Biochemist: The target is the HDIG domain-containing metalloprotein from Acidaminococcus fermentans: MKDFIKSEFSELTEIGDEILREQTVEALILAAEKGKWTEETIQKVPVTINWETPCTLLEHIHAVARMCMAGYPLVAGFYKQNGVAFRYDYVVAGALLHDIGKFLEFTMEKGQVIHGEAAFMRHPFLGAEIAEKVGLPQELVYLIAMHSFEGDKSQHTAESDYVRRMDMDTFKSTVFGLEKRK

The starting minibinder is: MSKQTLLFLIFLVKQVIHLLKKGDKKNASRYYNAAKELVKDVDDDDDDDDDDDDKKEYNKQKKKLKKLMQ

Co-folded model of the target and the binder:
């Protein structure tokens, strides 16, 4: 699993802080292990079961991370001008980790992906608990906890605000033209 | 009130308590404000009693938070 995660997520090399990079890897491994996903089955985790889309969770995570990385140099100067912390490492780690709770929210039974036993808690909460357990910076725990609709009325850091916007844009592209499942 | 909303509220309050004990006032304040916003949308609903144990846990965590903030 560790070698798979490091190979799958080339974006990890963009996290310059070695401790943060290793904590990000640990959080991904722990989420996959708690969800009982193998190297084979983890690639089949869907981004959602509420829409009929072929998009996988890994594809979604990559897209969000790459949108964040591509946009960062274009806007980082505005945050600096305003005296606001906007840390590239936290943006990349946040993008890679925002949806890890979906490894617990979903499970595979008899070759079919369904809501797991933990799914009465939504993935922001499940992911935040994992991030806390591996000792990630609290700003990243908050980013994960508040990246979805739970955070719509909450105050955000620059990183949490940015990542959640890129997440929403990516998701809207993923489901564009599709009808929500019953 | 949904069970998911109440459990998330419990998580937020627990985070405030945890971070105050660590002396991380900045992050504790973020969770505290998030909990306050979420409470504005939460009503006690008589048509779903499945949340009674969760309400007790929430009140327990609120009491702990008040004591810690004294």
């Amino acid at each position: 699993m560790k070698d798979f995660i490091k190979s799958e997520f080339s974006e990890l090399t963009e996290i310059g802080d070695e401790i943060l990079r290793e904590q990000t890897v640990e959080a991904l491994i722990l989420a996959a292990e708690k969800g009982k996903w193998t190297e084979e089955t983890i690639q089949k985790v869907p981004v959602t079961i509420n829409w009929e889309t072929p998009c996988t969770l890994l594809e979604h995570i990559h897209a969000v991370a790459r949108m964040c990385m591509a946009g960062y140099p274009l806007v980082a100067g505005f945050y600096k001008q305003n005296g606001v912390a906007f840390r590239y490492d936290y943006v990349v780690a946040g993008a890679l980790l925002h949806d890890i709770g979906k490894f617990l929210e979903f499970t595979m039974e008899k070759g079919q992906v369904i809501h797991g036993e933990a799914a009465f808690m939504r993935h922001p909460f499940l992911g935040a608990e994992i991030a806390e357990k591996v000792g990630l910076p609290q700003e990243l725990v908050y980013l994960i906890a508040m990246h979805s609709f739970e955070g719509d009325k909450s105050q955000h850091t620059a990183e949490s605000d940015y990542v959640r916007r890129m997440d929403m844009d990516t998701f809207k592209s993923t489901v564009f033209g599709l009808e929500k499942r019953k | 009130m949904s069970k998911q909303t109440l459990l998330f509220l419990i998580f937020l309050v627990k985070q405030v308590i945890h971070l105050l004990k660590k002396g991380d006032k900045k992050n504790a304040s973020r969770y505290y404000n998030a909990a306050k916003e979420l409470v504005k949308d939460v009503d006690d609903d008589d048509d779903d009693d499945d949340d009674d144990d969760d309400k007790k846990e929430y009140n327990k965590q609120k009491k702990k938070l008040k004591k810690l903030m004294q």

Structural biologist: All structures and binding changes here come from computational prediction rather than measurement.

Biochemist: What does L7V, in the binder's first helix, do?

Structural biologist: Predicted binding is unchanged, so leucine stays. Leu7 rests against the target's Phe120 and Met121. The shorter valine keeps Met121 and trades Phe120 for Phe125, apparently an even hydrophobic exchange.

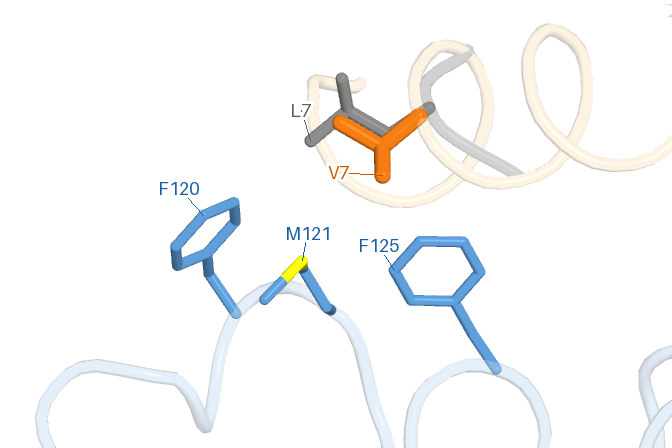
L7V with target Phe120, Met121 and Phe125, showing the old side chain in gray, the new in orange and target residues in blue. Dashes in these pictures mark polar contacts in a single prediction; some don't hold up in repeat predictions, and the text doesn't count them.

Biochemist: And L7Y?

Structural biologist: It scores level with the incumbent, still the starting design. Tyrosine meets the same target residues as leucine, and its extra bulk brings no evident benefit.

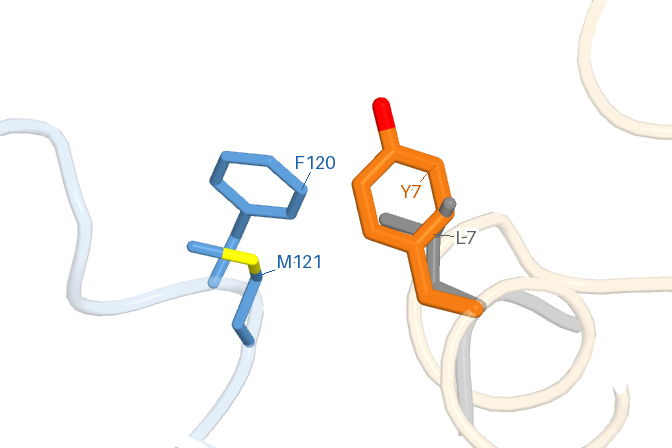
L7Y with target Phe120 and Met121.

Biochemist: What about R30H, in the second helix?

Structural biologist: Predicted binding is reduced, and arginine remains. Arg30 lies against the target's Tyr142 and Thr157. The histidine variant cannot be placed reliably, so its contacts offer no explanation.

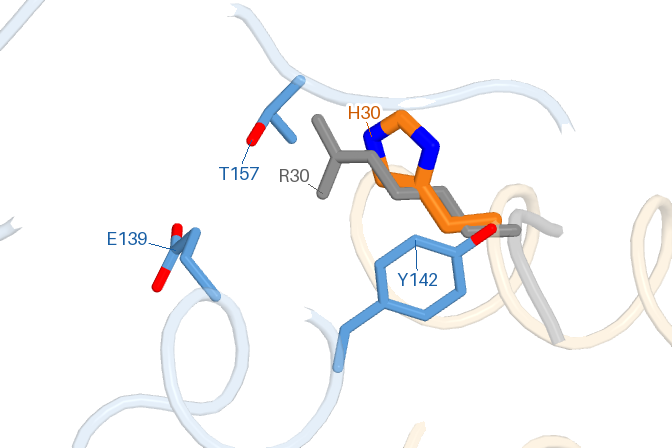
R30H with target Glu139, Tyr142 and Thr157.

Biochemist: How does F8E fare, back in the first helix?

Structural biologist: It is a better predicted binder and becomes the incumbent. Phe8 touched the target's Phe125, Met146 and Glu150; glutamate touches Met121 and Phe125. The binder's Phe11 gains target Glu129 but loses Ala145, Leu12 gains Phe125, and Gln4 lets go of Phe120. The helix may settle more favorably, though the contacts don't clearly explain why, especially with Glu8 near the like-charged Glu150.

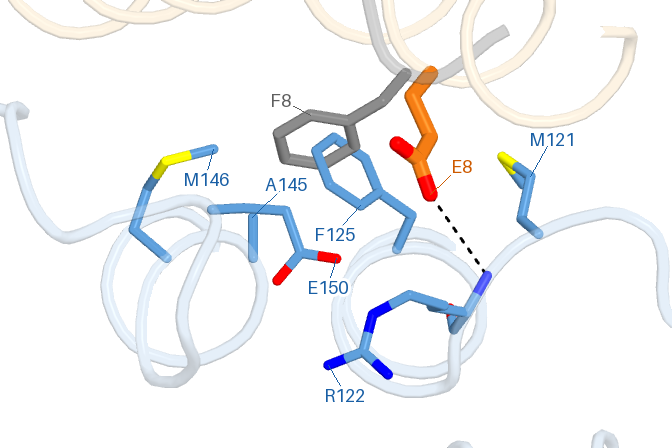
F8E with target Met121, Phe125, Met146 and Glu150.

Biochemist: What happens with L12Y, one turn along?

Structural biologist: Predicted binding holds steady, and leucine is kept. Both side chains contact the target's Phe125 and Met146. Elsewhere, changes may cancel: binder Phe11 regains target Ala145, for instance, while Glu8 loses Met121 and Asn27 loses its hydrogen bond to Glu139.

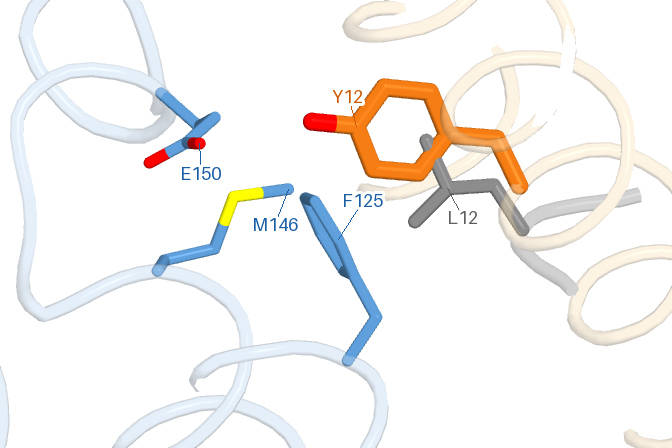
L12Y with target Phe125, Met146 and Glu150.

Biochemist: And its neighbor, with F11I?

Structural biologist: That scores far below the incumbent, so Phe11 stays. Its ring spans the target's Phe125, Ala128 and Glu129, whereas isoleucine reaches only Met121 and Phe125. The binder's Leu7 and Glu8 also lose Met121. A broad, flat ring probably covers this helical surface as a short, branched chain cannot.

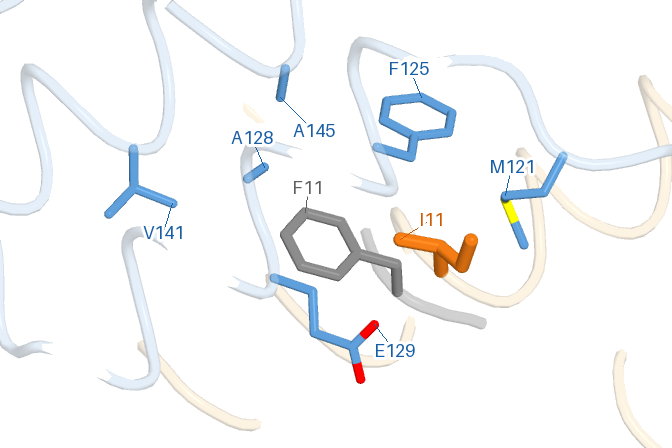
F11I with target Met121, Phe125, Ala128 and Glu129.

Biochemist: The next step is N33S, in the second helix.

Structural biologist: Predicted binding is unchanged, and asparagine remains. Serine preserves the hydrogen bond to the target's Gln155 and nestles against it, so either small polar residue seems adequate.

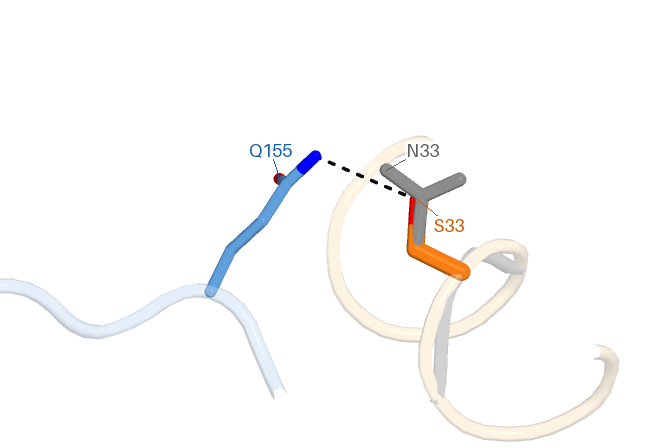
N33S with target Gln155.

Biochemist: What does R30Y do?

Structural biologist: Predicted binding is improved, and Tyr30 joins Glu8 in the incumbent. Tyrosine keeps arginine's contacts with the target's Tyr142 and Thr157 and adds Gln155 and His156. The binder's Asn33 now hydrogen-bonds to the backbone of Gln155. The large ring plausibly bridges the target's helix and loop, which the smaller histidine may have been unable to do.

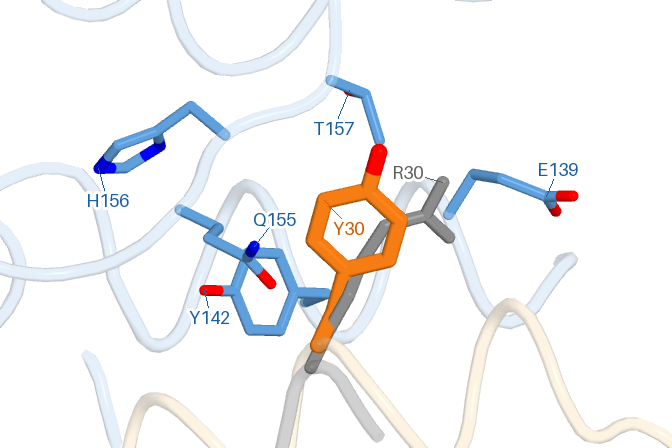
R30Y with target Tyr142, Gln155, His156 and Thr157.

Biochemist: How about L7F?

Structural biologist: It is a much poorer predicted binder, so Leu7 stays. Phenylalanine still touches the target's Phe120 and Met121, but binder Glu8 loses Met121 and Asn27 its hydrogen bond to Glu139. Size alone is an unconvincing cause, since tyrosine was tolerated, albeit in an earlier design.

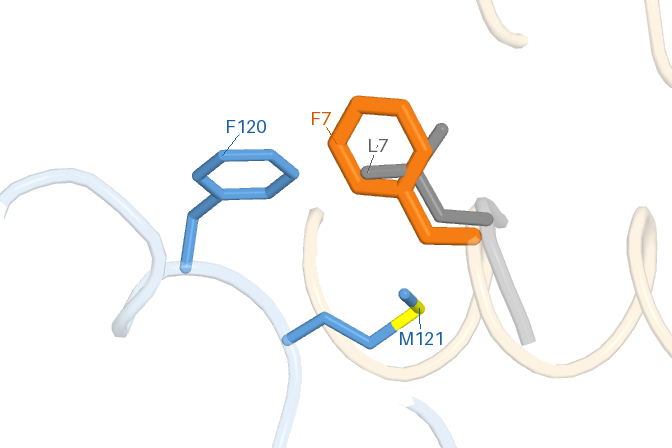
L7F with target Phe120 and Met121.

Biochemist: And reversing a charge with E8K?

Structural biologist: Predicted binding is sharply reduced, and glutamate is retained. Lysine keeps the target's Phe125 and forms a salt bridge with Glu150, but it loses Met121 and approaches the positive Arg122. That repulsion may outweigh the new pairing.

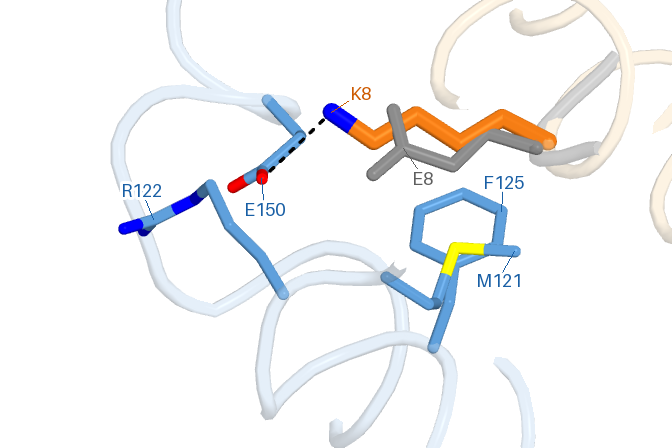
E8K with target Met121, Arg122, Phe125 and Glu150.

Biochemist: What comes of L12F?

Structural biologist: It scores far below the incumbent, leaving leucine in place. Here Leu12 touches only the target's Phe125, and phenylalanine adds Met146. However, binder Glu8 loses Met121, and hydrogen bonds from Gln15 to target Glu132 and from Asn27 to Glu139 disappear. Tyrosine caused similar losses without penalty, so the size of this drop is unexplained.

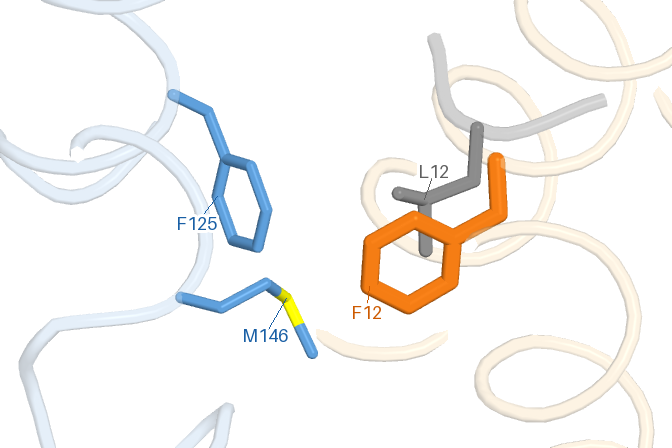
L12F with target Phe125 and Met146.

Biochemist: What about N27M/Y31F, together in the second helix?

Structural biologist: The pair gives a better predicted binder, and both are carried forward. Asn27 touched the target's Gln138 and hydrogen-bonded to Glu139; methionine lies along both and reaches Tyr142. Tyr31 hydrogen-bonded to Gln138 and the Tyr142 backbone; phenylalanine gives up those bonds, stays against Tyr142 and adds Val141. Binder Phe11 also gains Val141, though Asn33 loses some contact with Gln155. This patch seems to favor nonpolar packing, but neither substitution can be credited alone.

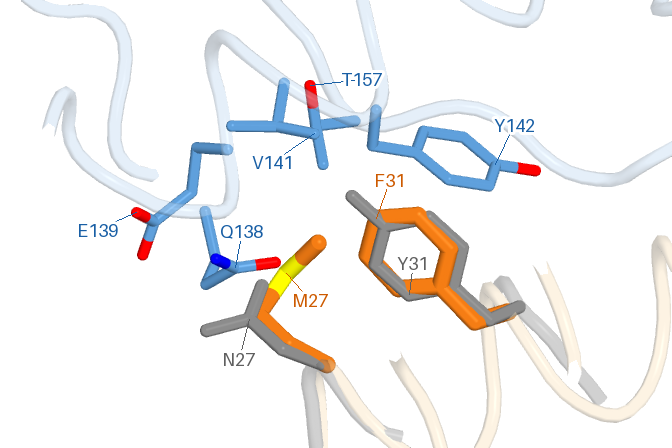
N27M/Y31F with target Gln138, Glu139, Val141 and Tyr142.

Biochemist: How does Q4R do, near the binder's amino terminus?

Structural biologist: Predicted binding is about the same, so glutamine stays. Gln4 touches the target's Arg122. Arginine also reaches Phe120 and Met121, but placing its positive charge beside Arg122 may cancel that gain.

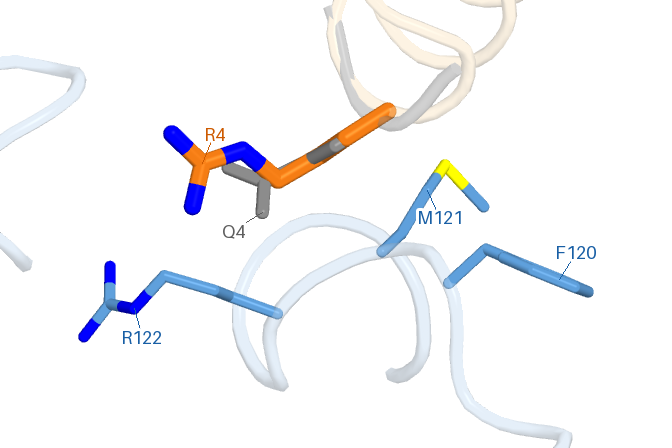
Q4R with target Phe120, Met121 and Arg122.

Biochemist: And E8F, restoring the original residue?

Structural biologist: Predicted binding is reduced, and Glu8 remains. Phenylalanine contacts the target's Phe125, Ala145 and Glu150 but not Met121, while binder Leu12 loses Phe125. This mirrors the earlier step. Both phenylalanine and lysine miss Met121, hinting that glutamate seats the helix differently.

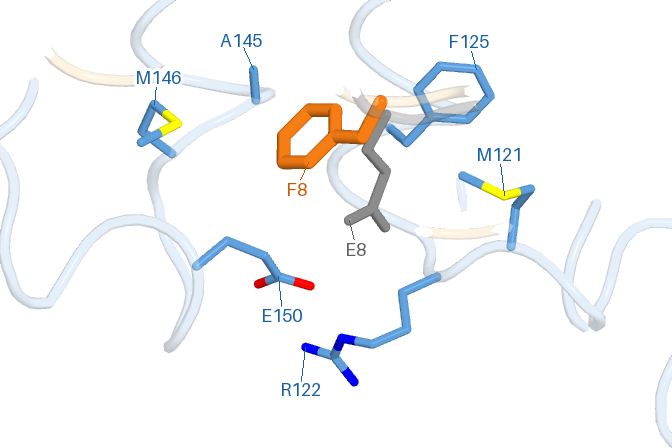
E8F with target Met121, Phe125, Ala145 and Glu150.

Biochemist: What does H18K do, further along that helix?

Structural biologist: It scores alongside the incumbent, which keeps histidine. His18 only grazes the target's Glu132 and Gln138. Lysine makes a salt bridge with Glu132, but binder Gln15 loses its hydrogen bond to that residue, so one polar interaction may simply replace another.

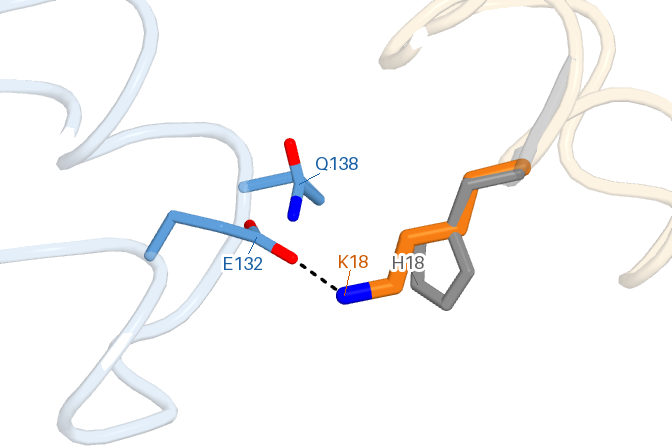
H18K with target Glu132 and Gln138.

Biochemist: And E37Q, in the second helix?

Structural biologist: Predicted binding is unchanged, and glutamate stays. Both side chains lie against the target's Lys153, suggesting that the negative charge contributes little.

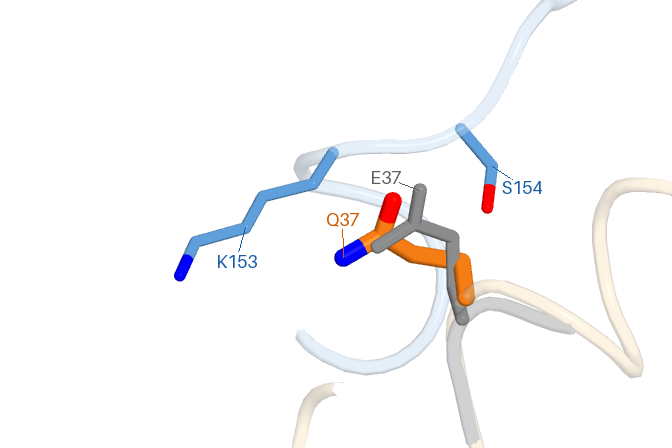
E37Q with target Lys153 and Ser154.

Biochemist: What about K3R, at the start of the first helix?

Structural biologist: It is neither a better nor a poorer predicted binder, so lysine remains. Either long, positive side chain rests on the target's Phe120.

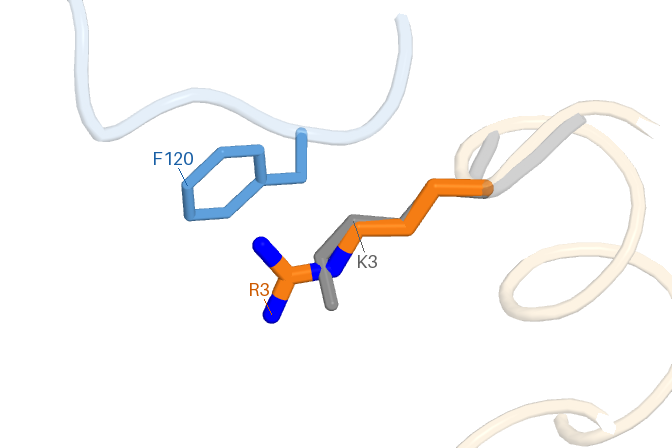
K3R with target Phe120.

Biochemist: Which design is best overall?

Structural biologist: The one carrying F8E/N27M/R30Y/Y31F, a far better predicted binder than the start, with a confidently modelled interface: MSKQTLLELIFLVKQVIHLLKKGDKKMASYFYNAAKELVKDVDDDDDDDDDDDDKKEYNKQKKKLKKLMQ

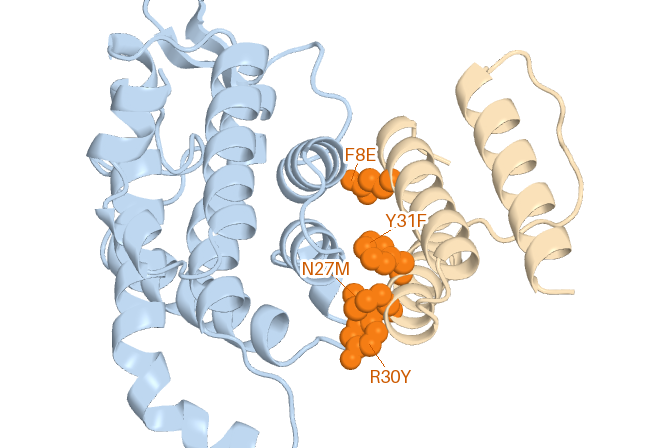
The final complex, with the target in pale blue, the binder in pale orange and side chains that differ from the start as orange spheres.

Biochemist: So what does this target want from a binder?

Structural biologist: The predictions favor packing around the target's Phe125 and Tyr142. On the binder's first helix, that means the ring of Phe11 across Phe125, Ala128, Glu129 and Val141, supported by Leu7 and Leu12, with glutamate at position 8 against Met121 and Phe125. On the second, they favor Tyr30 between Tyr142 and the Gln155 to Thr157 loop, plus nonpolar Met27 and Phe31 as a pair.

Binder Gln15 supplies hydrogen bonds to target Glu132 and Gln138, though it was never varied. Positions 3, 4, 18, 33 and 37 tolerate the polar alternatives tried, and the new salt bridges bring no predicted gain. The predictions argue against isoleucine at 11, histidine at 30, lysine or phenylalanine at 8, and phenylalanine at 7 or 12.